Q: The target is a bacterial bacteriocin immunity protein, with this sequence: MKNNKFFNKILELTETALATPEIKKDKNLCEILEKVKDSAAKGEFYYDYKKEFQPAISGFTIRNGFSTPKVLLELLAEVKTPKAWSGL

The binder is a nanobody, which starts as: EVQLVESGGGVVQPGRSLRLSCAASGFTYDDSNMHWVRQAPGKGLEWIGWISSSGDTDYNPSLKSLVTISRDDSTNTLYLQMNSLRAEDTAIYYCARDELTESGGLYIYWGKGTLVTVSS

Where does it sit on the target?

A: It covers a mostly helical site, centred on target residues K50 to F66 and extending to N28 and the helix around L76. Numbering runs sequentially along each chain, with no antibody scheme. All structures and binding effects described here are computed, and none is measured.

Q: How does the mutant D58T+L100G fare?

A: The binder's D58, in CDR2, hydrogen-bonds to target N28, while L100 in CDR3 rests against target L76. The double mutant ranks far lower than the start. It cannot be placed reliably, so its contacts are unknown. Losing either the polar contact or the leucine side chain could be responsible.

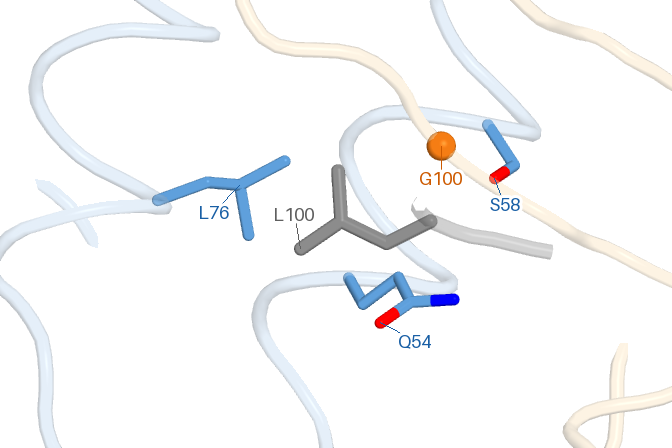
L100G overlaid on the earlier design's pose, with the old side chain gray, the new residue orange, and target Q54, S58 and L76 blue. Here and below, any dashes link polar atoms that lie close in one sampled model; the text follows the consensus of the predictions, so the two can differ.

Q: What about H35R?

A: H35, in the binder's CDR1, lies against target P55 and S58. This mutant is expected to be a much weaker binder. No dependable arrangement emerges, but a long, charged arginine probably fits poorly where a compact ring meets the helix.

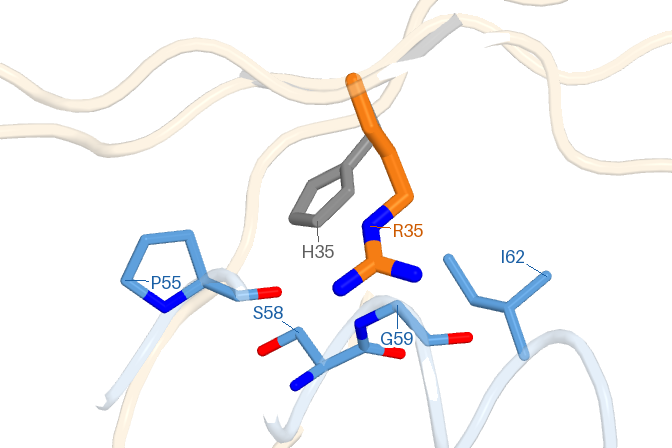
H35R overlaid on the earlier pose, with target P55, S58, G59 and I62.

Q: And N33L, nearby?

A: N33, also in CDR1, touches target P55. With leucine, the modelled interaction gets far weaker and the binder's position becomes uncertain. Although proline offers a nonpolar surface, this spot may need the smaller size or polarity of asparagine.

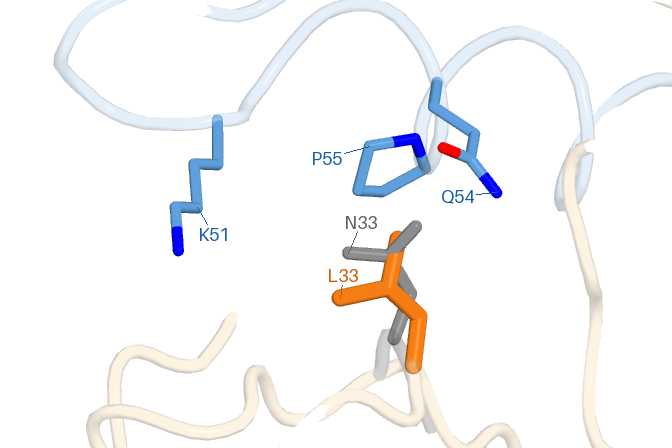
N33L with target K51, Q54 and P55.

Q: What does H35Q do?

A: It replaces the ring beside target P55 and S58 with a flexible amide, and is predicted to destabilize the complex greatly. Its contacts cannot be assigned. Since neutral glutamine suffers as arginine does, the shape of histidine seems to matter beyond any question of charge.

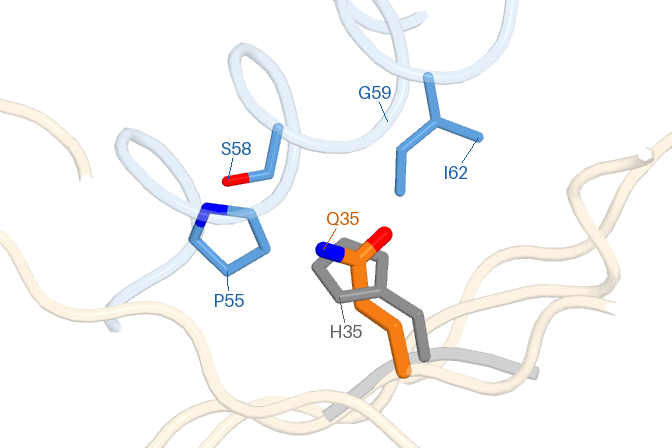
H35Q with target P55, S58, G59 and I62.

Q: How does N33P compare with the start?

A: Here the asparagine touching target P55 becomes proline. The mutant ranks lower, though the drop is smaller than with leucine, and its placement is unreliable. Both replacements remove a polar amide, which may help hold CDR1 in shape.

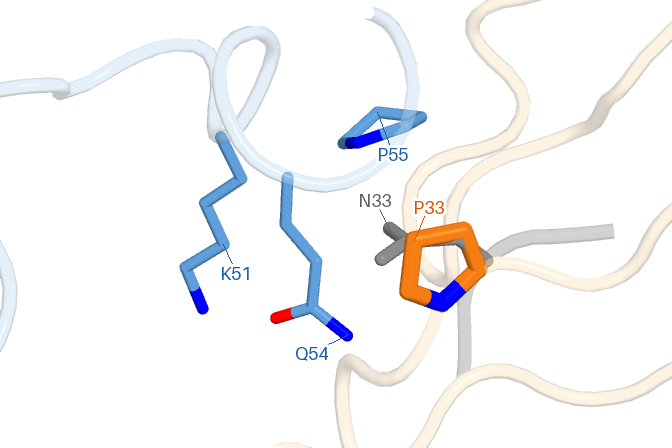
N33P with target K51, Q54 and P55.

Q: What happens with G104L?

A: G104, in CDR3, only grazes target L73. Leucine here is expected to give a weaker binder, with no trustworthy geometry to inspect. So slight a contact does not explain the loss; perhaps the loop needs glycine's backbone freedom.

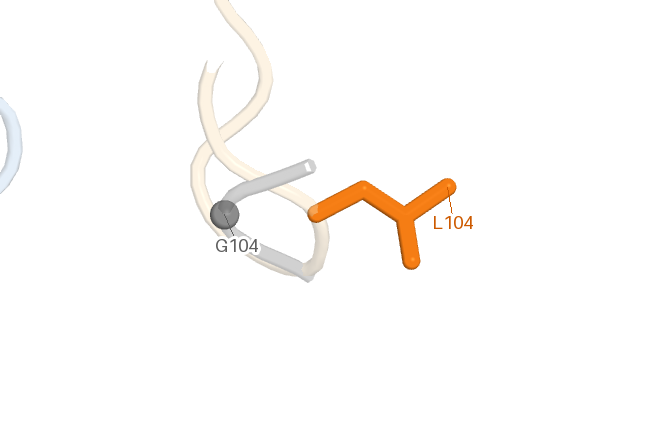
G104L, with no target residue close enough to be drawn.

Q: And L100F?

A: The binder's L100 contacts target L76. Phenylalanine is predicted to stabilize the complex, and this mutant becomes the running best. The ring keeps L76 and also reaches target Q54, L73, A77 and K80, while binder L106 loses touch with Q54. A broader hydrophobic side chain apparently spans the two helices better.

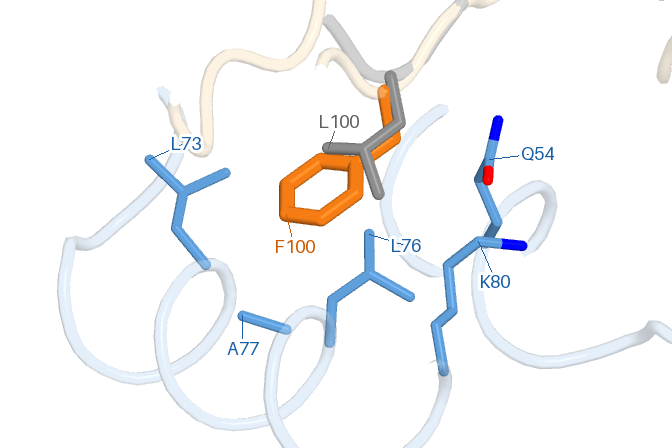
L100F with target Q54, L73, L76, A77 and K80.

Q: With F100 in place, what does H35M+D56N do?

A: H35 meets target P55 and S58, and D56 in CDR2 leans on target K50, near the like charge of E52. The pair ranks far below the running best and yields no reliable structure. Removing a repulsion sounds helpful, but any benefit is hidden. The other H35 mutants make methionine the suspect, although neither replacement is isolated.

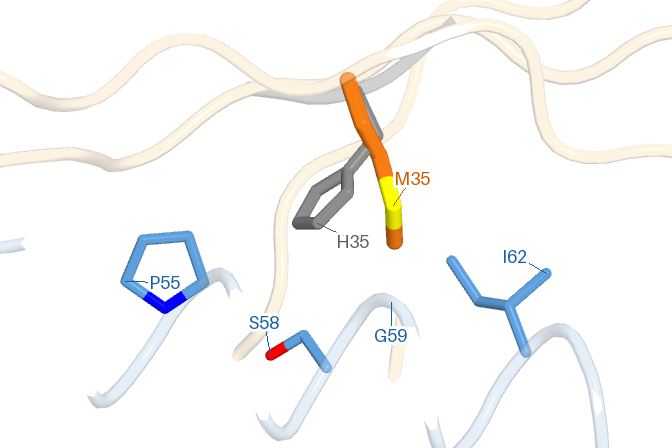
H35M overlaid on the earlier pose, with target P55, S58, G59 and I62.

Q: What about S54D?

A: The binder's S54, in CDR2, hydrogen-bonds to the backbone of target K50 and touches K51. The modelled interaction gets weaker. Aspartate forms a salt bridge with K51, but the backbone bond disappears, as do the contacts of binder H35 with target S58 and binder S52 with K51. Serine's hydroxyl can donate a hydrogen bond, which a carboxylate cannot, and that seems worth more here than pairing charges.

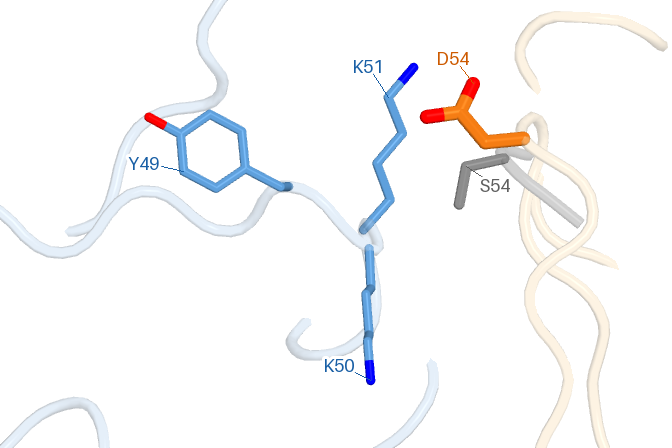
S54D with target Y49, K50 and K51.

Q: How does I108P fare?

A: I108, in CDR3, sits against target I62. The proline mutant is expected to be a far weaker binder, and its docking is unresolved. Proline probably sacrifices hydrophobic contact, and it may also distort the base of the loop by restricting the backbone.

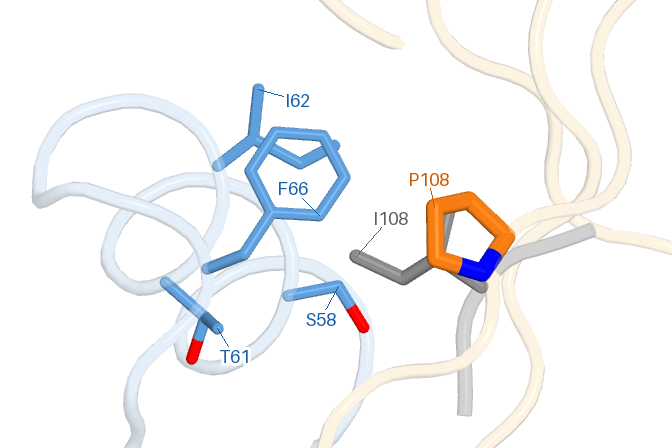
I108P with target S58, T61, I62 and F66.

Q: And F100N?

A: This removes the ring lying across target Q54, L73, L76, A77 and K80. It is predicted to destabilize the complex severely, leaving no credible pose. A small polar amide is presumably a poor partner for a patch dominated by leucine and alanine.

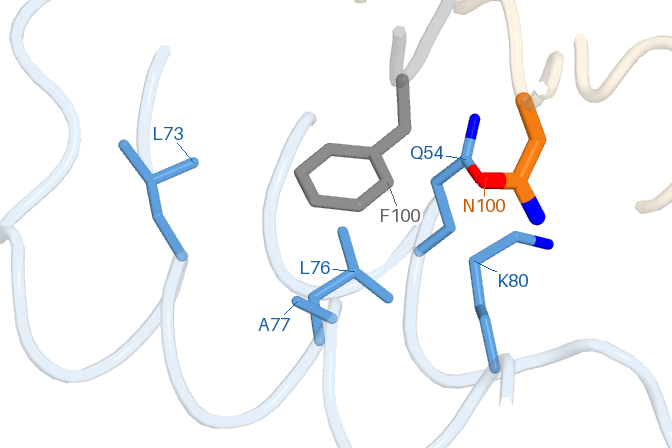
F100N overlaid on the earlier pose, with target Q54, L73, L76, A77 and K80.

Q: What does I108F do?

A: It swaps the isoleucine touching target I62 for an aromatic ring. The mutant ranks higher, so the running best now carries L100F+I108F. F108 contacts target S58, T61, I62 and F66, and likely fills that surface more completely. Elsewhere, binder W50 gains contact with target A56 and a hydrogen bond to the P55 backbone, while binder F100 lets go of target K80 and binder W110 of I62.

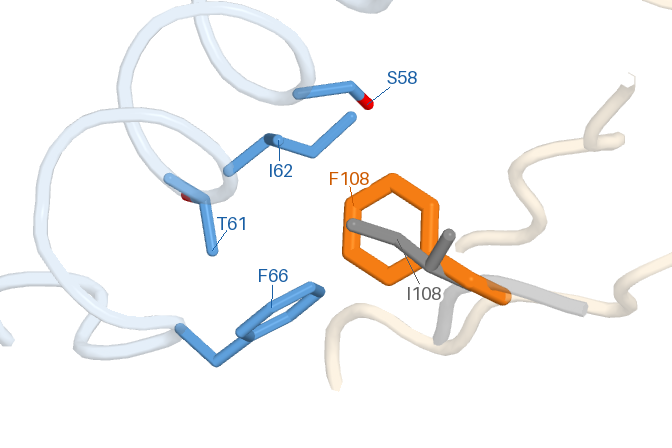
I108F with target S58, T61, I62 and F66.

Q: How does D58P+F100T compare with that design?

A: Binder D58 hydrogen-bonds to target N28, and F100 now covers target L73, L76 and A77. The modelled interaction gets much weaker, and the new contacts cannot be established. Threonine is far smaller than the ring, and proline cannot reproduce aspartate's hydrogen bond, so either or both may contribute.

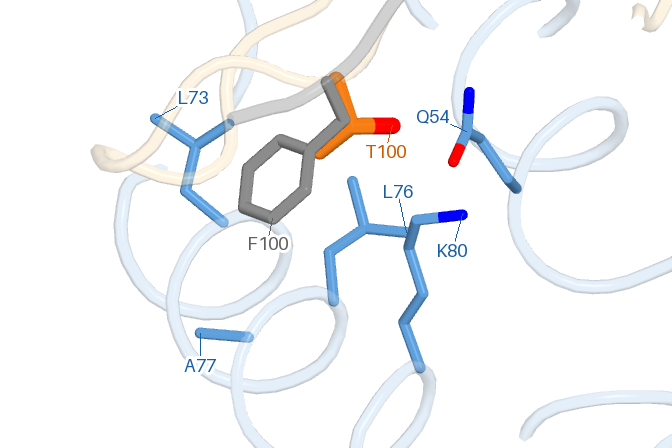
F100T overlaid on the earlier pose, with target Q54, L73, L76, A77 and K80.

Q: What happens with L106V?

A: L106, in CDR3, nestles against target I57 and S58. Valine ranks far lower. It only brushes target S58, T68 and L73. Binder F100 picks up target Q54, I57 and S58 while leaving A77, and binder D98 loses its hydrogen bond to Q54. The shorter side chain appears to leave a gap that the loop rearranges to fill, so even a conservative replacement can disturb its neighbours.

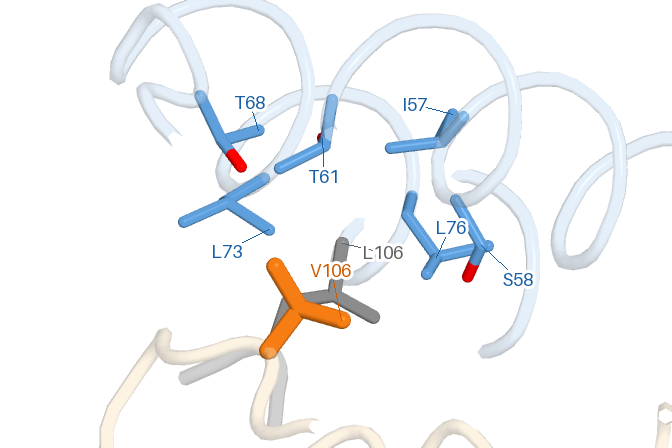
L106V with target I57, S58, T61, T68, L73 and L76.

Q: What does S54D do now that F108 is present?

A: Binder S54 still bonds to the backbone of target K50 and touches K51. Once again, the mutant is expected to be a weaker binder. Aspartate trades that bond for a salt bridge with K51, and this time binder W50 loses its bond to the target P55 backbone. The same result in two backgrounds supports a preference for the hydroxyl.

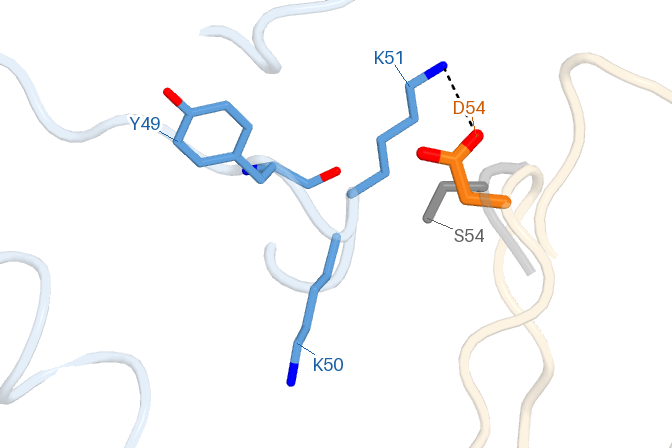
S54D with target Y49, K50 and K51.

Q: And W50F+E102R?

A: W50, in CDR2, contacts target E52, P55 and A56 and hydrogen-bonds to the P55 backbone, while E102 in CDR3 has no steady partner on the target. Together the replacements are predicted to stabilize the complex, and both join the running best. F50 keeps P55 and A56 but gives up E52 and the hydrogen bond. R102 touches target A77 and bonds to its backbone. Binder F100 also regains target Q54, and binder H35 loses a contact with target I62. The added anchor at A77 may help, as may the smaller ring, but the credit cannot be divided.

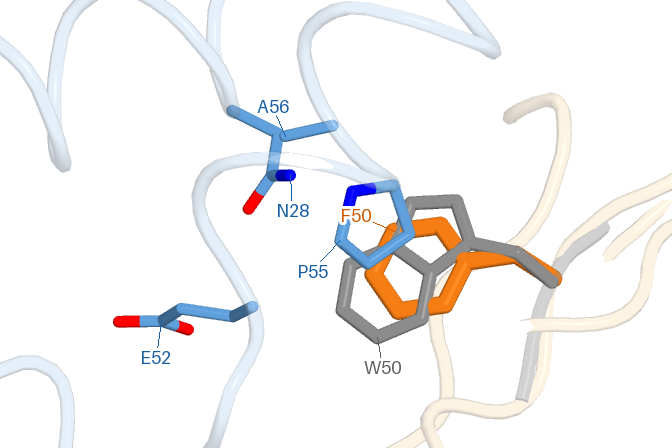
W50F with target N28, E52, P55 and A56.

Q: Which design is best overall?

A: The one carrying W50F+L100F+E102R+I108F ranks far higher than the start, though its predicted interface is only moderately confident. Its sequence is: EVQLVESGGGVVQPGRSLRLSCAASGFTYDDSNMHWVRQAPGKGLEWIGFISSSGDTDYNPSLKSLVTISRDDSTNTLYLQMNSLRAEDTAIYYCARDEFTRSGGLYFYWGKGTLVTVSS

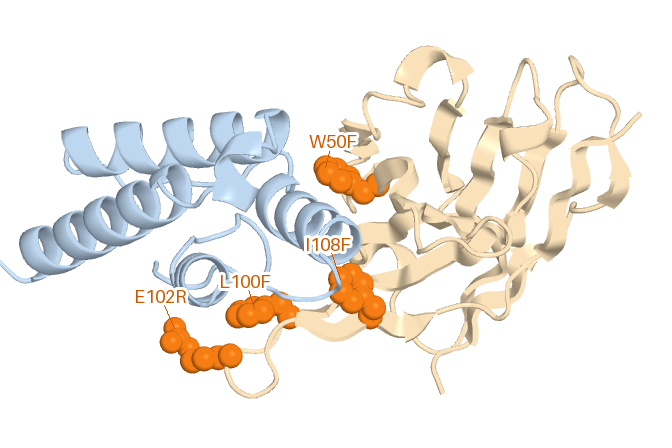
The whole final complex, with the target pale blue, the binder pale orange and the side chains that differ from the start as orange spheres.

Q: What does this target want from a binder?

A: The predictions favor large hydrophobic side chains in CDR3: phenylalanine at 100 against target L73, L76 and A77, phenylalanine at 108 against T61, I62 and F66, and leucine at 106 reaching I57. The binder's framework residues V37, L45, W47 and W110 add cover around target I62 and F66, though no mutant tests them.

Around target P55, the predictions prefer the binder's N33 and H35 to every alternative tried, and they favor F50 in combination with R102. Polar contacts complete the interface, with binder S54 bonding to the target K50 backbone, binder D58 to target N28, and binder D98 to target Q54 and S58. They argue against smaller side chains at binder positions 100 and 106, proline at 33 or 108, leucine in place of G104, and trading the hydrogen bond of S54 for a salt bridge.